The target is the serine/threonine-protein kinase pim-2-like from Pseudorasbora parva: MEFPEPCMSLRDYIVRKPVLYEPTAQFIMRQALLAVQVCIKHGVFHNGIHAQNFLLNERTLELKLIDFGCGQLFSSDGYESKTYVGLPYYYPPEVLTEPRFHAIPANVWALGVLLYTMVHVSHPFANWKEIRRAKIPFLYYHLSNKYRDLICQCLARDPTKRPTLEQMSQHKWMR

The starting design is a 77-residue minibinder: DDDDDDEIEEKMLKIAEKVWKKSGSKSPRLYRKFRSVARDFFRMMRNDDDDDVDDDDVELALRLLRRYLTRVAKALQ

The predicted pose of the binder on its target:
């Protein structure tokens, strides 16, 4: 399916237009979350949820998830951490510290990193040591409490404390 | 130290080149993307400027990098 011009990766858009206003970030994140929910609903775990795998139409802000070639069959039993496929800035801490990880908490973590990056431009964690600590550096005081709360939920160090995709969609910042 | 870091980074860049060549791509843009990703893996596995890198983390980063780039290259075929 052809994506209308002009378009670019979401990563390129973020870098070019830093410090997105929260309403713009909300519109983009609703679409990113929906794309992940659709993947899971069809039995697919998309390993590559990061800004470079979304195409954005610059005029409409319509978003499309791409590069399903890294996708795997969804498994409720989880996956071996050594088989994780993704960009290193998006690695959830359990991939680095535990022998196994699970699809939904890993996707929620990746969406949290994406959400942070859309507003801060920088990634929340500069290296794997910082990911293992999961201490979130909020750089701007003007950002809403709802935004900060959603990020804290998605980037919980303990994957069992992260929201489900449905809980994320019902969060006050996402509505 | 600096010599060890240079060796590790070069190993990661060689992985990017090898996977790019094996893919059959002639795209310089894809090659630059693979090298950029390799540098990201190198940067992320390091703890800070002065700390020595754990050999287990080096081996993990090399395997994860190769796996990632191989899957991306396959998806483009």
């Amino acid at each position: 399916m052809e994506f209308p011009e002009p378009c670019m990766s979401l990563r390129d858009y973020i870098v070019r237009k830093p410090v997105l206003y929260e309403p713009t970030a909300q519109f983009i994140m609703r679409q990113a979350l929906l794309a992940v929910q659709v993947c899971i609903k069809h039995g697919v775990f998309h390993n590559g949820i990061h800004a470079q795998n979304f195409l954005l139409n610059e005029r409409t802000l319509e978003l499309k998830l791409i590069d399903f070639g890294c996708g795997q069959l969804f498994s409720s039993d989880g996956y071996e951490s050594k088989t994780y496929v993704g960009l290193p800035y998006y690695y959830p801490p359990e991939v680095l510290t535990e022998p196994r990880f699970h699809a939904i908490p890993a996707n929620v973590w990746a969406l949290g990193v994406l959400l942070y990056t859309m507003v801060h431009v920088s990634h929340p964690f500069a290296n794997w040591k910082e990911i293992r600590r999961a201490k979130i550096p909020f750089l701007y005081y003007h950002l809403s409490n709802k935004y900060r709360d959603l990020i804290c939920q998605c980037l919980a160090r303990d994957p069992t404390k992260r929201p489900t995709l449905e809980q994320m969609s019902q969060h006050k910042w996402m509505r | 130290d600096d010599d060890d870091d240079d060796e590790i980074e070069e190993k990661m860049l060689k992985i990017a080149e090898k996977v790019w060549k094996k893919s059959g791509s002639k795209s310089p843009r894809l090659y630059r993307k693979f090298r950029s990703v390799a540098r990201d893996f190198f940067r992320m596995m390091r703890n800070d400027d002065d700390d020595d890198v754990d050999d287990d983390d080096v081996e993990l980063a090399l395997r994860l990098l190769r796996r990632y780039l191989t899957r991306v290259a396959k998806a483009l075929q």

Helices 2 and 3 of the binder lie across a target surface that includes the loop residues V85, G86 and L87 and the helical residues P88, Y89 and W128, with the basic K129 and R132 nearby. All structures and effects on binding are computed, and none is measured experimentally.

The first candidate combines F41→H, N47→E and R71→A. In helix 2, F41 rests against target P88, Y91 and W128, while loop residue N47 meets target K129. R71, in helix 3, touches target V85 and hydrogen-bonds to the C70 backbone. Predicted affinity falls. H41 gains a hydrogen bond to Y91 but loses W128, E47 stays against K129, and A71 reaches only C70. Reduced packing may be responsible, though the substitutions cannot be separated here.

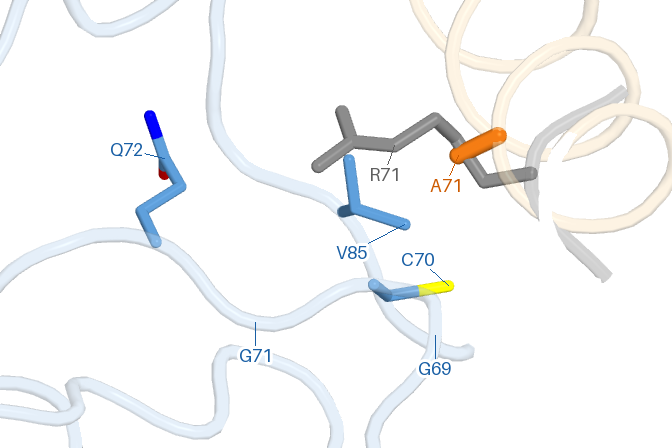
R71→A near target C70 and V85, with the old side chain gray, the new one orange and target residues blue. Each close-up shows one of several predicted models, with close polar atoms joined by dashes; the text goes by what most predictions agree on, which may be fewer bonds.

R63→H replaces a helix 3 arginine that has no persistent contact with the target. Predicted affinity rises, making this the current lead. H63 lies against target K82 and hydrogen-bonds to its backbone. A compact, largely neutral ring probably suits the neighborhood of a lysine better than another positive charge does.

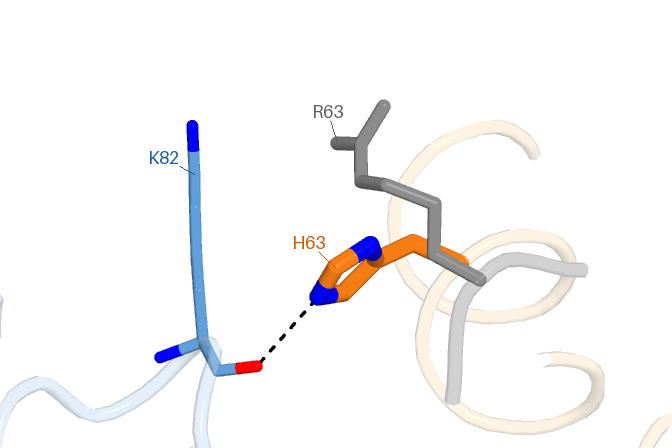
R63→H beside target K82.

Next come D48→E, L60→F and L64→K. Loop residue D48 grazes target N127; in helix 3, L60 contacts target L96 and W128, and L64 contacts K82 and Y91. Predicted affinity falls sharply, and the model cannot place the binder reliably. A lysine at 64 would put positive charge on a partly nonpolar patch beside K82, and F60 could crowd W128, but neither explanation is tested alone.

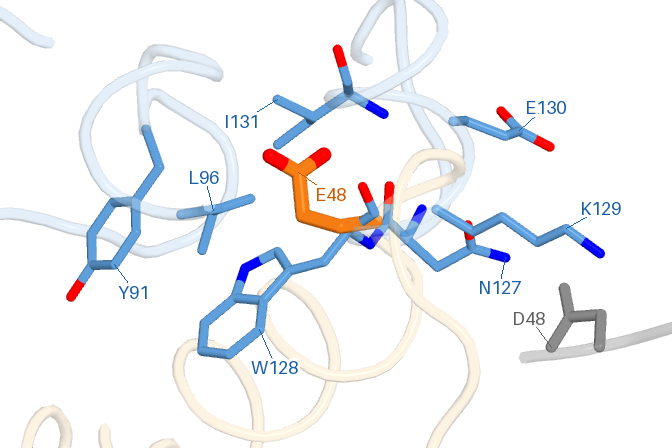
D48→E, overlaid on the earlier pose, near target N127, W128 and K129.

R67→A removes a helix 3 side chain that hydrogen-bonds to the backbone of target T83 and lies along T83 and V85. The result is a fall in predicted affinity. A67 only brushes V85, although binder F41 regains contact with target W128. In this background, losing the arginine's reach to T83 appears costly.

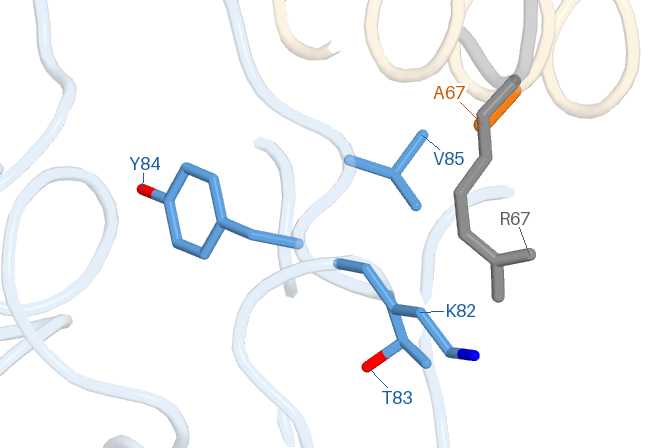
R67→A beside target T83 and V85.

L64→F exchanges the leucine against target K82 and Y91 for an aromatic residue. With it, predicted affinity rises, and the candidate becomes the current lead. F64 retains both neighbors and extends to target S81 and V95, suggesting that the broader ring fills this patch more completely. Elsewhere, binder F41 meets target W128, and binder D48 comes near the like-charged target E130.

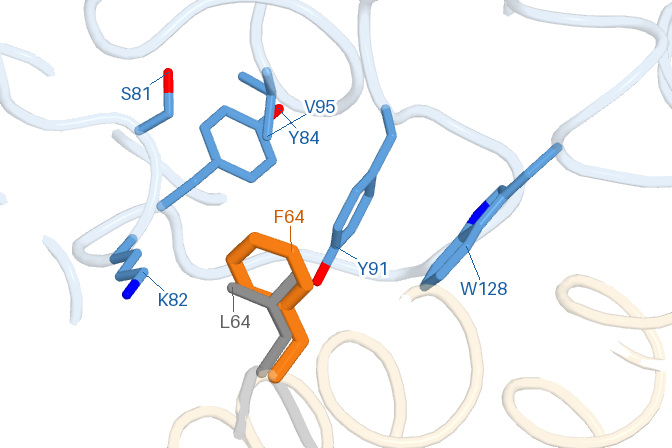
L64→F among target S81, K82, Y91 and V95.

The next candidate carries F41→D, R43→I and R71→W. In the current lead, F41 sits against target P88, Y91 and W128, R43 of helix 2 lightly contacts Y89, A126 and N127, and R71 rests on V85. A steep fall in predicted affinity follows, with no dependable binding geometry. Burying a carboxylate among nonpolar rings is a plausible cause, consistent with the earlier decline when 41 was polar, but both candidates carry other changes.

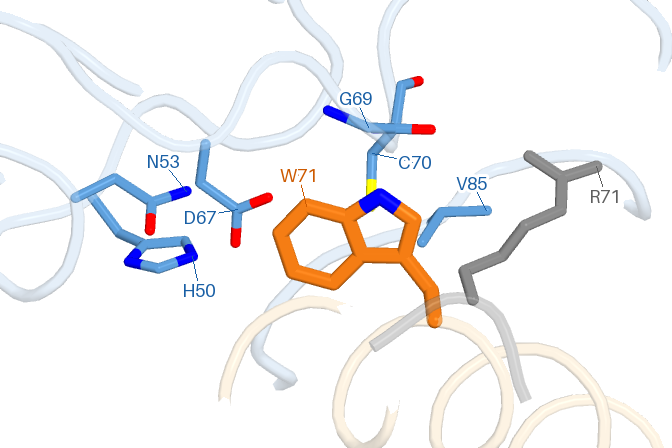
R71→W, overlaid on the earlier pose, near target G69, C70 and V85.

R39→K alters a helix 2 residue with no lasting target partner. Predicted affinity is essentially unchanged, and the current lead stays. K39 keeps the charge and likewise finds no partner. A hydrogen bond between binder D48 and target N127 disappears without evident cost.

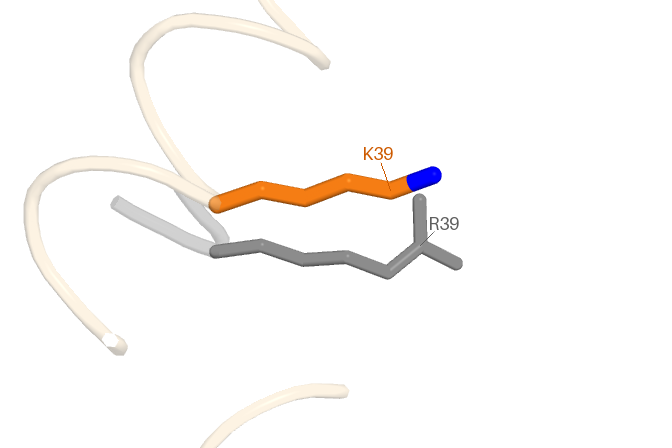
R39→K, with no target residue close enough to draw.

V37→R changes the helix 2 valine that touches target L87. This substitution alone makes predicted affinity fall steeply. R37 forms no stable contact, binder D40 loses its hydrogen bond and packing with target Y89, and binder F41 loses target Y91, although binder Y68 gains target P88. The long, charged side chain seems unable to replace a snug nonpolar contact and probably unsettles the adjoining stretch of interface.

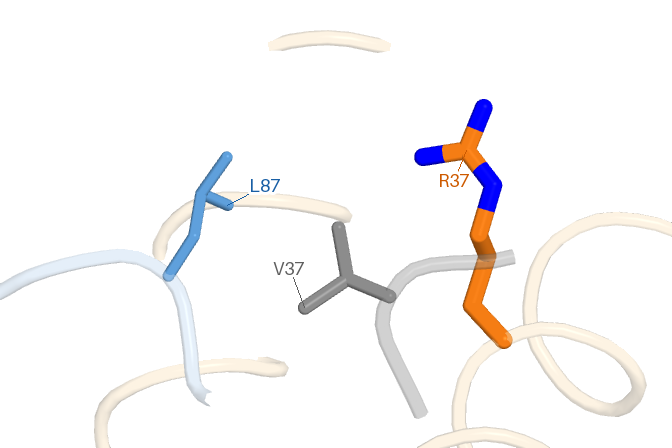
V37→R beside target L87.

D3→E, M45→I and N47→D are tested together. D3 lies in the N-terminal loop without target contacts, M45 of helix 2 rests on target W128, and N47 skims N127 and K129. Predicted affinity rises, and all three pass into the current lead. E3 remains unengaged, I45 keeps the W128 contact, and D47 forms a salt bridge with K129. Binder D48 loses both its hydrogen bond to target N127 and its proximity to E130. The salt bridge and eased repulsion may explain the gain, but no substitution is isolated, and the earlier glutamate at 47 formed no such bridge.

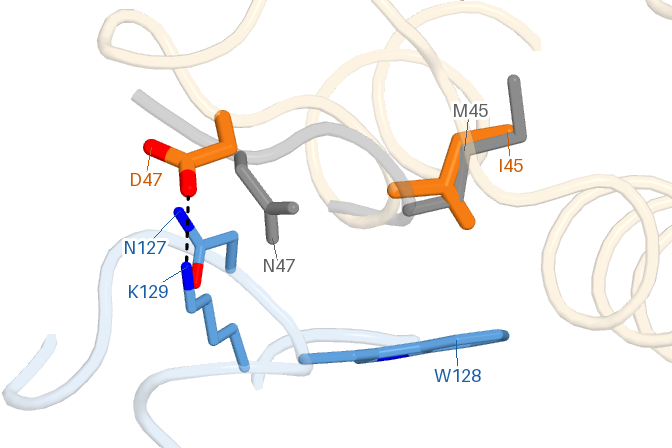
N47→D and M45→I near target N127, W128 and K129.

The following candidate joins D1→S, R67→A and T70→E. Neither the terminal D1 nor T70 in helix 3 engages the target, whereas R67 still contacts target V85 and hydrogen-bonds to the T83 backbone. Predicted affinity holds level, and the changes are not retained. S1 and E70 find no partners, and A67 again only grazes V85. The contacts do not explain why alanine is tolerated this time; the improved lead or the accompanying substitutions may compensate.

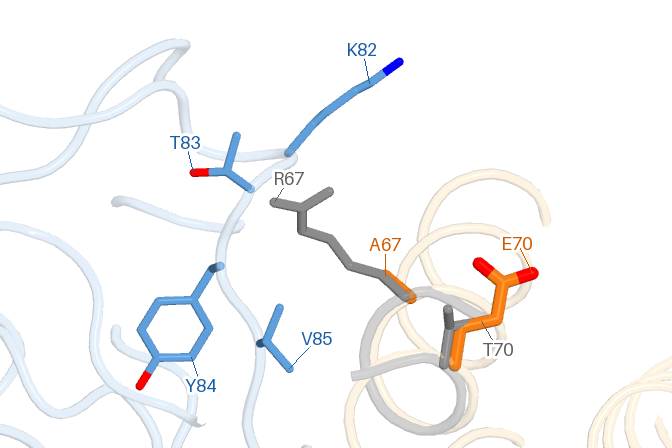
R67→A and T70→E, shown with target K82, T83, Y84 and V85.

R71→A is now tested alone. At this stage the arginine lies against target C70 and V85 without its original hydrogen bond. There is no appreciable change in predicted affinity, so R71 stays. A71 makes only glancing contact with both residues, implying that this packing contributes little in the current lead.

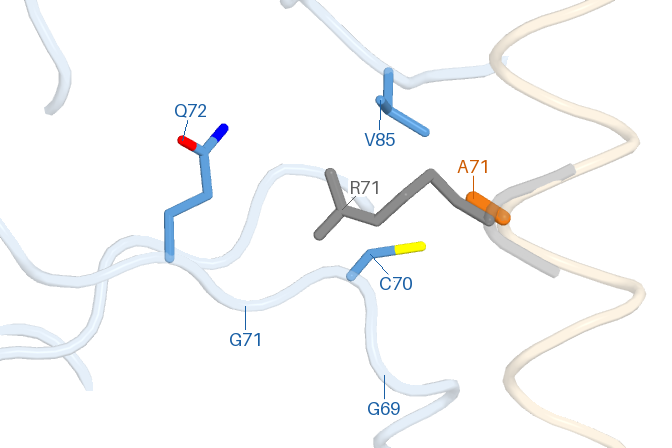
R71→A near target G69, C70 and V85.

D5→V replaces a helix 1 aspartate that has no regular target contact. Predicted affinity stays about the same, and the substitution is set aside. V5 also lies outside the interface, which probably explains why removing the charge matters so little.

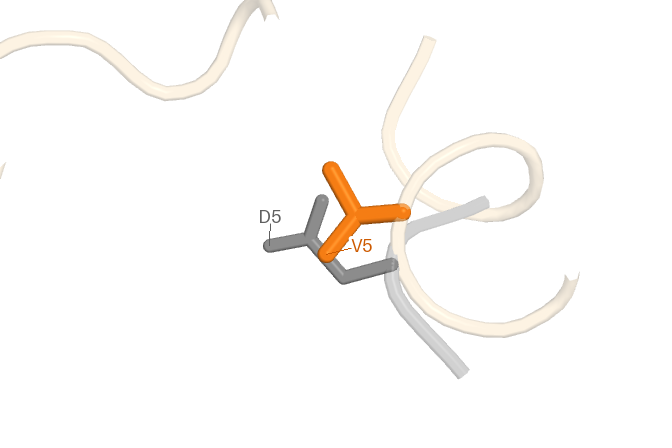
D5→V, with no target residue within drawing range.

A61→M, F64→Y and Y68→W enlarge three helix 3 residues. A61 touches target W128; F64 contacts S81, K82, Y84, Y91 and V95; and Y68 lies along V85, G86 and L87. Here predicted affinity falls. M61 still meets W128, and Y64 trades Y84 for W128 while hydrogen-bonding to the S81 and V95 backbones, but W68 only skims its loop. Binder D40 gains target P88, while binder R43 loses its hydrogen bond to target Y89. The combined bulk may spoil the fit by more than the new hydrogen bonds repay.

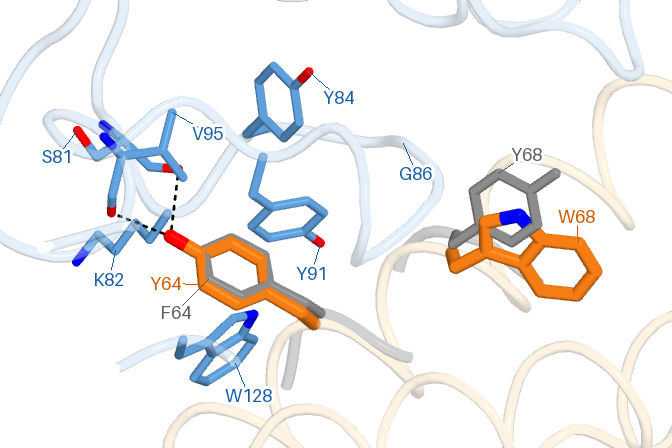
F64→Y and Y68→W near target S81, K82, G86, Y91 and V95.

D54→S changes a binder loop residue that makes no sustained contact with the target. The candidate matches the current lead in predicted affinity and is not carried forward. S54 is equally unengaged, so this charge appears dispensable.

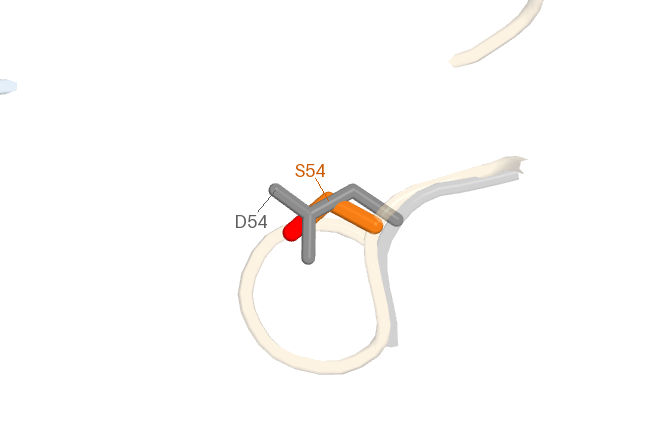
D54→S, with no target residue near enough to show.

Another candidate combines M44→W, D57→E and L60→Q. M44 of helix 2 nestles among target P88, Y89, A126, N127 and W128, sharing a backbone hydrogen bond with W128. In helix 3, D57 forms a salt bridge with target R132, and L60 touches W128. Predicted affinity falls dramatically, leaving the binder's position unresolved. A rigid indole may not fit where the flexible methionine does, and Q60 would weaken the nonpolar cover of W128, although the individual effects are unknown.

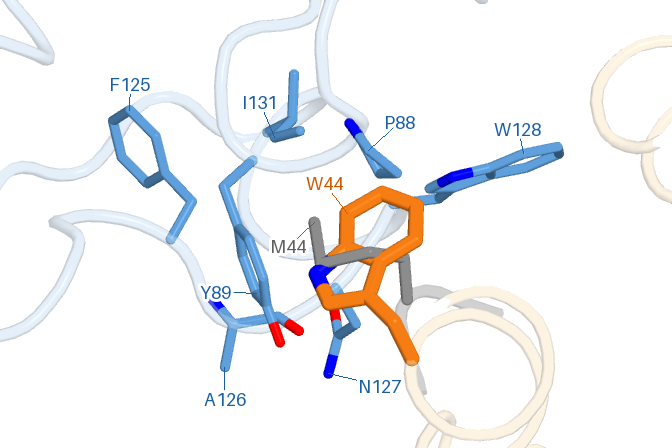
M44→W among target P88, Y89, A126, N127 and W128.

The best design carries D3→E, M45→I, N47→D, R63→H and L64→F, and its predicted affinity is far above that of the starting design, with a confidently modelled interface: DDEDDDEIEEKMLKIAEKVWKKSGSKSPRLYRKFRSVARDFFRMIRDDDDDDVDDDDVELALHFLRRYLTRVAKALQ

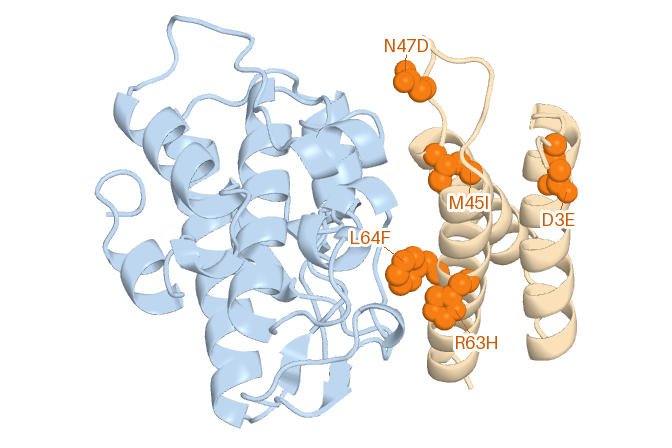
The final complex, with the target pale blue, the binder pale orange and side chains that differ from the start as orange spheres.

The predictions favor a closely fitted nonpolar core. Single substitutions support a compact hydrophobic residue at binder position 37 against target L87, phenylalanine at 64 beside target Y91 and V95, and histidine at 63 against the target K82 backbone. Binder F41, M44, I45, L60 and A61 surround target W128, and binder Y68 covers the target's V85–L87 loop, although the evidence for these comes from combined changes.

Around that core, the favored design places aspartates at 47 and 57 opposite target K129 and R132. Arginine at 67 helps in one background but appears dispensable in another, while positions 5, 39, 54 and 71 tolerate the single changes tried. The predictions argue against arginine at 37 and, less directly, against polar or charged replacements at 41 and 60, lysine at 64, and tryptophan at 44 or 68.